# Fitting a minibinder to a mitomycin resistance protein

How can a small protein cover aromatic rings while also satisfying the charged and polar groups around them? This site on the mitomycin resistance protein from Burkholderiales poses that problem, mixing tryptophans with acidic and basic side chains across helices and loops.

Target sequence: MSIKPPEKATRALECRSLEQIPNIGYALAADLRSIGIQWPADLIGRNAFALYLMLCKHTGVLQDPSVLDTFLAAVDFMSGSPAAPWWHYTAIRKEKYGQALQTLIDDDRSAPHRVEEAFAMYGP

Starting binder, 65 residues: PSFRGSAMTEEDMIEQARFEWEENGEEAALEFLKSGAVLEALGDDIARWKNFAKRVMAELRKEAQ

This is the structural model for those sequences.
């Protein structure tokens, strides 16, 4: 996880690159590009859990839950919410996606390709 | 290539708390350490979590002195 990328935007309108989005460092920015998110505005209206699943499928590895927290924060920020640290989203993630994520974790230990099945439910 | 974001380690959490302190002050660092994210990373172990938060805050306070 990147520690301190280029100067962060304080509002969505100020973002010119993915790395300026709060909580998004070099590695996650490259990851987002790899799944088709080229620009900050591409996050508007996106489903953070769907993006998380796309990344897991693209990399072939189930990503740490904090990545989903980070995507939740990024989508909110680009949709006009104030900047907030990714760990403010852990409670929300556990409420909305805790069971789904736990199922993915359990399935990954026995059948790693089930990440594709979950992705199909959330698209693209 | 694999995302670097496998499980968040104690070292990762210490670095994040230090960053919060430097950027937003002591209270922000404590807020992070008391968050559900840190508890989860420590295996939902309440005793470990409380001990970790105390240890890290003591270390950061010493650095600030």
């Amino acid at each position: 996880m990147s520690i301190k990328p280029p100067e962060k935007a304080t509002r969505a309108l100020e973002c010119r690159s993915l790395e300026q989005i709060p909580n998004i460092g070099y590695a996650l920015a490259a990851d987002l590009r790899s799944i088709g998110i080229q620009w900050p505005a591409d996050l508007i209206g996106r489903n953070a859990f769907a993006l998380y699943l796309m990344l897991c499928k693209h990399t072939g590895v189930l990503q740490d839950p904090s990545v989903l927290d980070t995507f939740l924060a990024a989508v909110d920020f680009m949709s006009g919410s104030p900047a907030a640290p990714w760990w403010h989203y852990t409670a929300i993630r556990k409420e909305k996606y805790g069971q789904a994520l736990q199922t993915l974790i359990d399935d990954d230990r026995s059948a790693p390709h089930r990440v594709e099945e979950a992705f199909a439910m959330y698209g693209p | 290539p694999s995302f670097r974001g496998s499980a968040m380690t104690e070292e990762d959490m210490i670095e994040q708390a230090r960053f919060e302190w430097e950027e937003n002050g002591e209270e922000a660092a404590l807020e992070f350490l008391k968050s559900g994210a840190v508890l989860e990373a420590l295996g939902d172990d309440i005793a470990r979590w409380k001990n970790f938060a105390k240890r890290v805050m003591a270390e950061l306070r010493k650095e600030a002195q």

All structures and binding outcomes here come from computed models of the complex, not from measurements. Each round alters the working design, the best so far, and is compared with it.

## Round 1: Q16E/G36E

With Q16E/G36E, the binder is predicted to hold tighter than the starting design, which has no reliable placement on the target. Binder Glu36, in helix 3, now rests against target Thr90 and Lys94 and forms a salt bridge with the lysine, something glycine cannot do. Binder Glu16, in helix 1, only grazes target Trp86 and Trp87. The charge pair plausibly helps, but neither swap is tested alone. Both enter the working design.

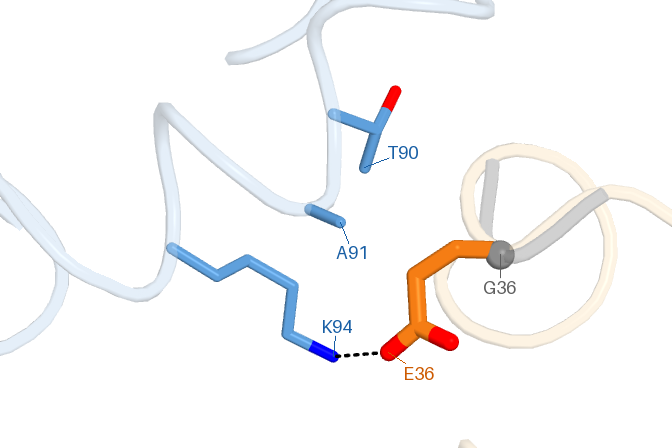
G36E beside target Thr90, Ala91 and Lys94, with the old side chain gray, the new one orange and target residues blue. In every panel, a dashed line is a polar contact in that particular model; only those that persist from model to model count as bonds in the text.

## Round 2: F3M/S35W

Computed binding for F3M/S35W is far weaker. Beforehand, binder loop residue Phe3 brushes target Ser66, and Ser35, also in a loop, lies against target Trp87. Afterward, the model cannot place the binder reliably. Tryptophan may be too bulky for the serine's space, though the methionine could also contribute. Both are dropped.

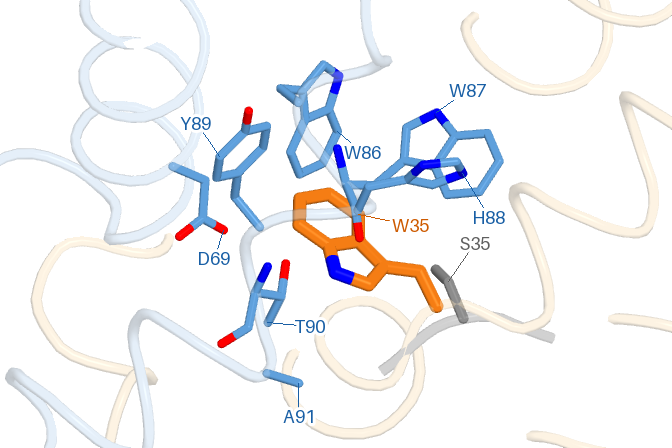
S35W overlaid on the earlier pose, near target Trp86, Trp87 and Thr90.

## Round 3: A28R/A37K

Carrying A28R/A37K, the binder is expected to bind far worse. Its Ala28, in helix 2, just reaches target Trp87, while Ala37, in helix 3, nestles against target Trp86 and Thr90. The variant has no dependable pose, perhaps because long, positive side chains fit poorly beside these rings. Both alanines stay.

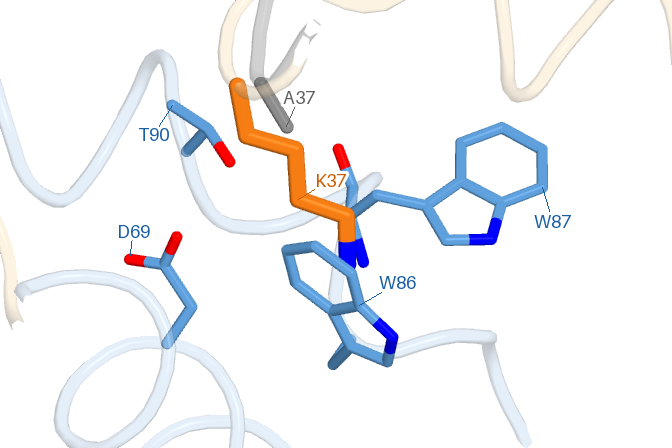
A37K overlaid on the earlier pose, near target Asp69, Trp86, Trp87 and Thr90.

## Round 4: E20D

On this prediction, E20D would make binding far weaker. Binder Glu20, in helix 1, lies against target Trp87 and hydrogen-bonds to it. Aspartate keeps the charge but is one carbon shorter, and the binder's placement becomes uncertain. One possibility is that the shorter side chain strands its charge near the ring without a good partner. The swap is discarded.

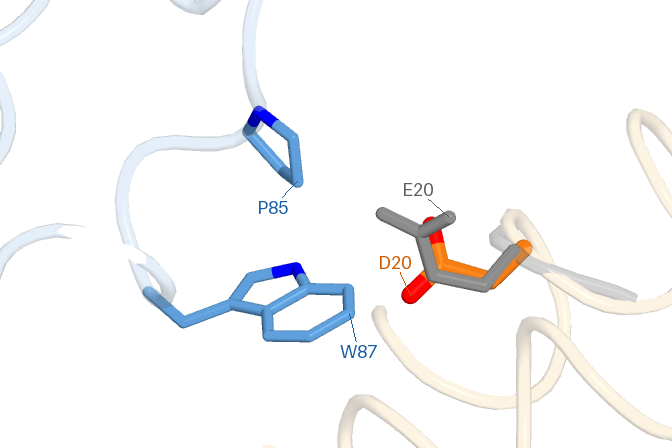
E20D overlaid on the earlier pose, near target Pro85 and Trp87.

## Round 5: M8L/E40Q

Assessed against the target, the M8L/E40Q variant is predicted to bind much less strongly. Binder loop residue Met8 makes a backbone hydrogen bond to target Asp64 and touches Trp86. Binder Glu40, in helix 3, forms a salt bridge with target Arg93 and leans on Lys94. No trustworthy pose remains after the swaps. Neutralizing the glutamate or introducing a branched leucine could be responsible, and neither is kept.

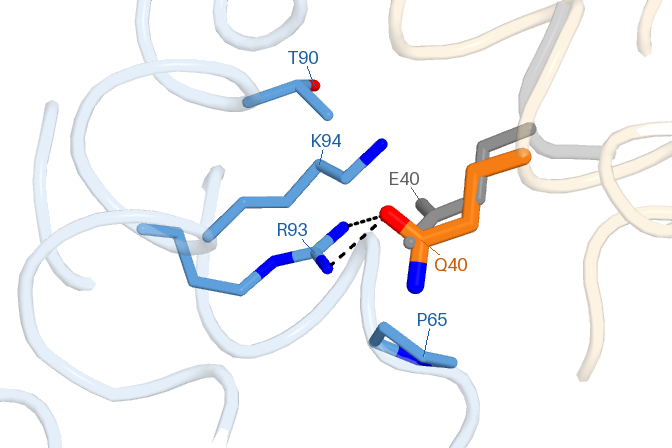
E40Q with target Pro65, Thr90, Arg93 and Lys94.

## Round 6: P1V/E20L

The binder is altered by P1V/E20L, and its modelled grip stays about as it was. Its N-terminal Pro1 sits against target Thr70 and Trp86, whereas Val1 merely grazes target Asn23. Binder Leu20 still covers target Trp87, without the hydrogen bond.

The pose also shifts. Binder Phe3 gains a backbone-to-backbone hydrogen bond with target Asn23 and contact with Val67. Meanwhile, binder Met8 loses its bond to target Asp64, and binder Phe32 and Glu40 lose their packing against target Trp86 and Lys94, respectively. Gains and losses appear to cancel, and the working design is unchanged.

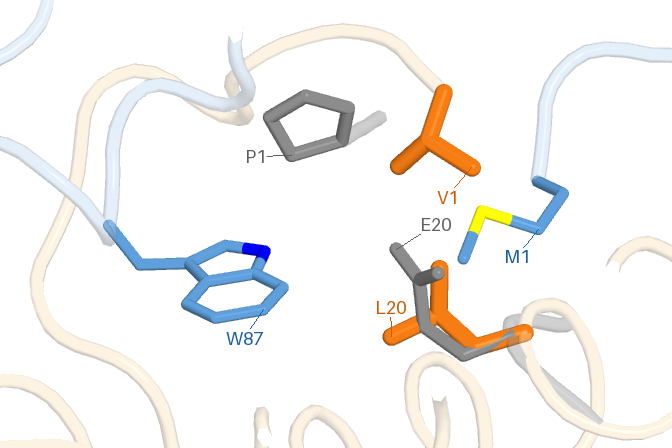
P1V/E20L with target Met1 and Trp87, the old binder overlaid on the new pose.

## Round 7: A28V

A28V gives a binder predicted to be tighter than the working design. Where its alanine scarcely reaches target Trp87, valine sits against it, although binder Ser35 loses its own packing there. Two extra methyl groups probably improve the nonpolar fit. Val28 is carried forward.

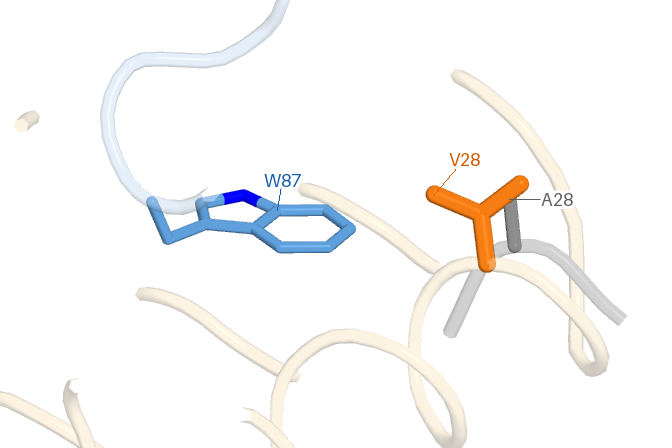
A28V beside target Trp87.

## Round 8: E40G

For E40G, the computation gives weaker binding. The salt bridge to target Arg93 disappears, glycine hardly reaches target Lys94, and binder Glu36 also stops resting on that lysine. This single swap suggests that the glutamate's contacts matter, though glycine may also destabilize helix 3. Glu40 stays.

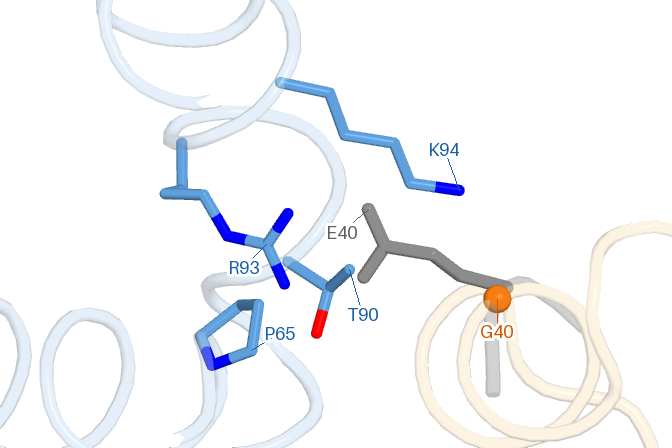
E40G with target Pro65, Thr90, Arg93 and Lys94.

## Round 9: E31Y

Carrying E31Y, the binder is modelled as binding far worse. Its Glu31, in helix 2, contacts target Trp87 and hydrogen-bonds to His88. With tyrosine, no convincing pose emerges. A large ring may be unable to fit where the carboxylate meets the histidine. The swap is dropped.

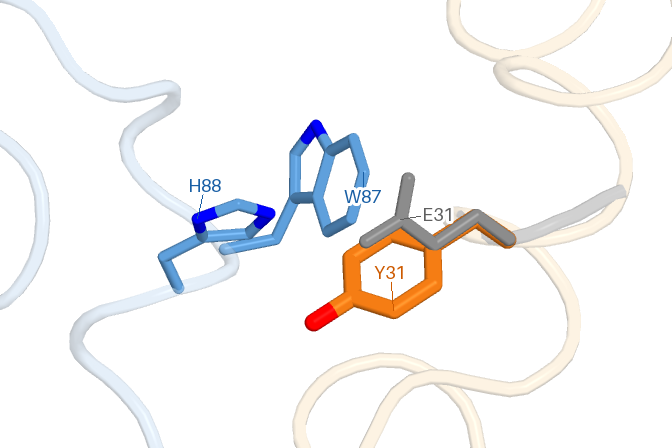
E31Y overlaid on the earlier pose, beside target Trp87 and His88.

## Round 10: P1A/A37M

By this prediction, P1A/A37M would weaken binding greatly. Binder Pro1 lies against target Leu28, Thr70 and Trp86, and binder Ala37 against Trp86 and Thr90. The variant cannot be placed with confidence. Lost proline packing and crowding by methionine are both plausible causes, and neither swap is retained.

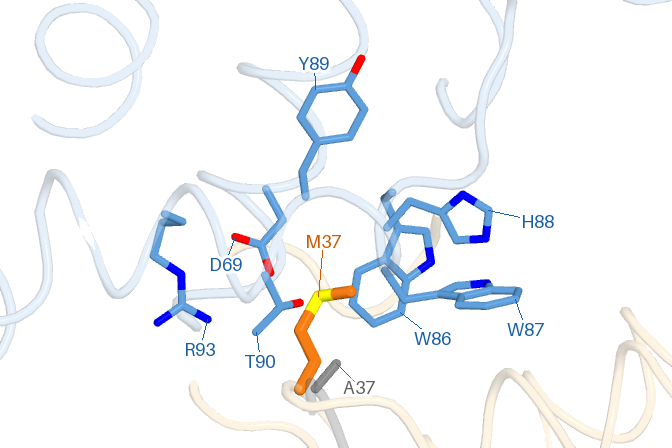
A37M overlaid on the earlier pose, near target Trp86, Thr90 and Arg93.

## Round 11: F32W

The F32W variant is computed to bind the target far less strongly. In binder helix 2, both the old and new rings contact target Trp86 and Trp87. Binder Ser35 regains packing against Trp87, while binder Glu16 loses it against Trp86. These modest changes do not explain so large a drop. Phe32 stays.

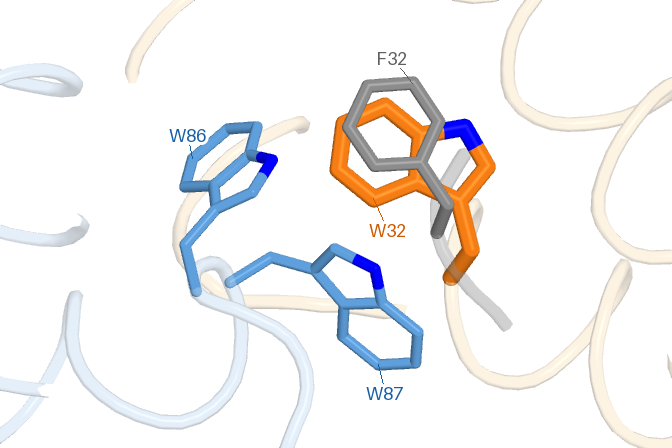
F32W beside target Trp86 and Trp87.

## Round 12: E16R/E31D

E16R/E31D alters the binder, and its predicted grip loosens sharply. In the working design, binder Glu16 now rests on target Trp86 and hydrogen-bonds to it, while binder Glu31 engages target Trp87 and His88. The variant has no reliable placement. Arginine reverses the charge and cannot accept a hydrogen bond as glutamate does, but this pair does not separate the two effects. Both are set aside.

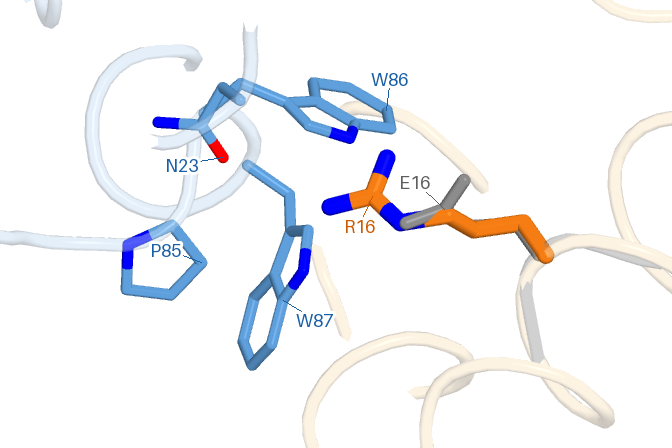
E16R overlaid on the earlier pose, near target Asn23, Pro85, Trp86 and Trp87.

## Round 13: E20L/A37N

With E20L/A37N, the binder is predicted to be far looser. The swaps replace its Glu20, bonded to target Trp87, and its Ala37, tucked against target Trp86 and Thr90, leaving the pose uncertain. Leu20 is tolerated in round 6, albeit in a shifted pose, so suspicion leans toward the larger, polar asparagine. Neither is kept.

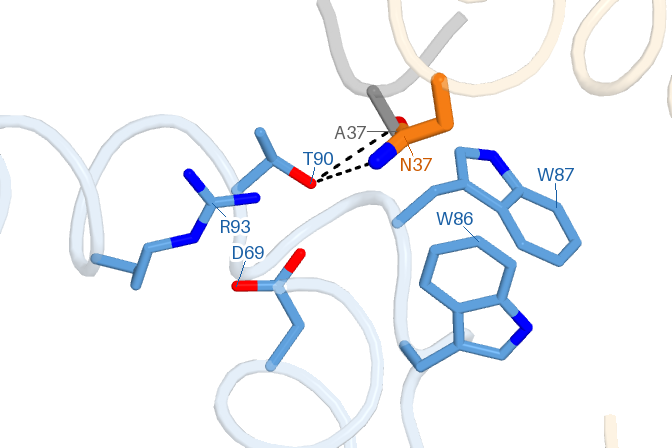
A37N with target Asp69, Trp86, Trp87, Thr90 and Arg93.

## Round 14: A7I

Computed binding for A7I is essentially unaltered. Alanine and isoleucine at this binder loop position both just skim target Asp64, so the added nonpolar bulk apparently finds little to cover. The working design keeps Ala7.

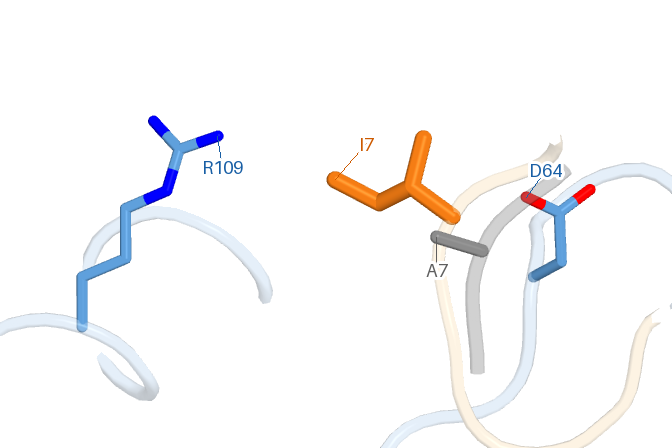
A7I with target Asp64 and Arg109.

## Round 15: E20A/E31D

Carrying E20A/E31D, the binder is expected to bind better. Its Ala20 gives up the hydrogen bond to target Trp87 and most of the contact. Binder Asp31 now hydrogen-bonds to both target Trp87 and His88, where Glu31 bonds only to the histidine, and binder Ser35 settles against Trp87 again.

A tryptophan ring has just one NH to donate, so Asp31 may be taking over as its partner. That could explain why Glu20 becomes dispensable, though neither swap is tested alone. Both are carried forward.

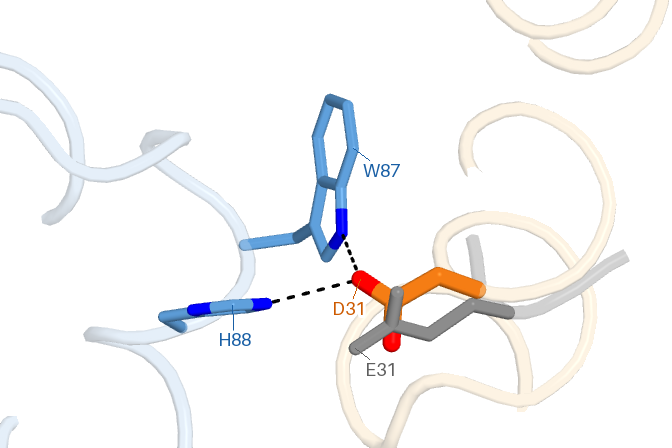
E31D beside target Trp87 and His88.

## Round 16: P1Y/E40P

On this prediction, P1Y/E40P would make binding much weaker. The binder loses the proline that meets target Leu28, Thr70 and Trp86, along with the glutamate paired with target Arg93, and no dependable pose remains. Tyrosine may crowd the terminus, and a new proline may distort helix 3. Both are rejected.

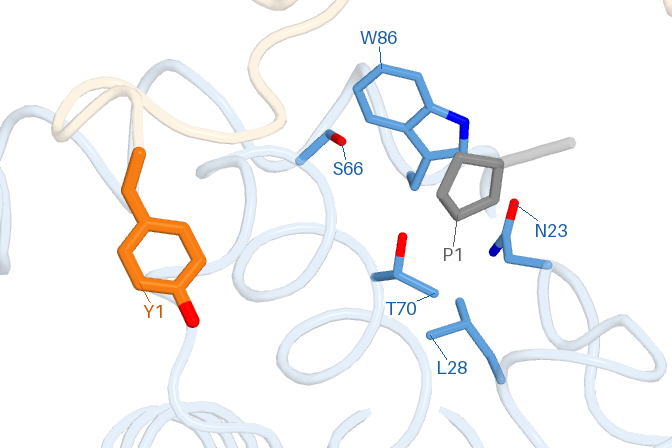
P1Y overlaid on the earlier pose, near target Leu28, Thr70 and Trp86.

## What this target wants from a binder

The best design is the one from round 15, carrying Q16E/E20A/A28V/E31D/G36E. It is predicted to bind far better than the start, with a confidently modelled interface.

Final sequence: PSFRGSAMTEEDMIEEARFAWEENGEEVALDFLKSEAVLEALGDDIARWKNFAKRVMAELRKEAQ

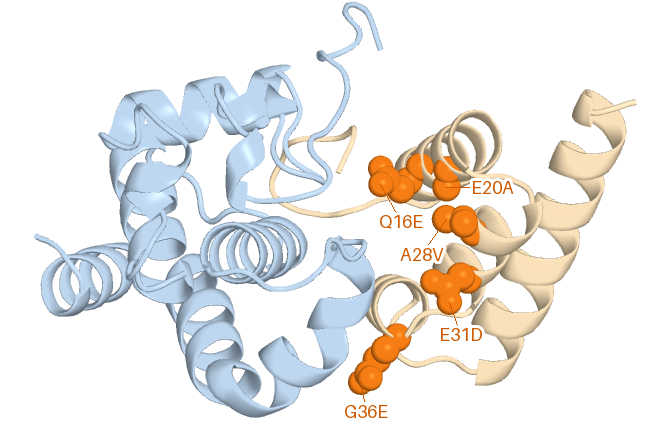
The final complex, with the target pale blue, the binder pale orange and side chains that differ from the start as orange spheres.

The predictions favor a close fit around target Trp86 and Trp87. Binder Pro1, Met8 and Ala37 cover Trp86, binder Val28 and Ser35 cover Trp87, and binder Phe32 spans both. Acidic side chains supply hydrogen bonds: binder Glu16 to target Trp86, and binder Asp31, favored together with a small Ala20, to target Trp87 and His88.

Around this core, the models favor complementary charges. Binder Glu36 and Asp44 pair with target Lys94, binder Glu40 with target Arg93, binder Glu23 with target Lys4, and binder Arg4 with target Asp31. Binder Gly5 and Met8 add backbone hydrogen bonds to target Asp64.

The single-swap predictions argue against binder Asp20, Tyr31, Trp32 and Gly40. They also suggest keeping binder position 37 small, with less certainty because every larger residue there comes with a second swap. Near these tryptophans, even a chemically conservative swap can cost much of the predicted binding, so side-chain length and shape deserve as much attention as charge.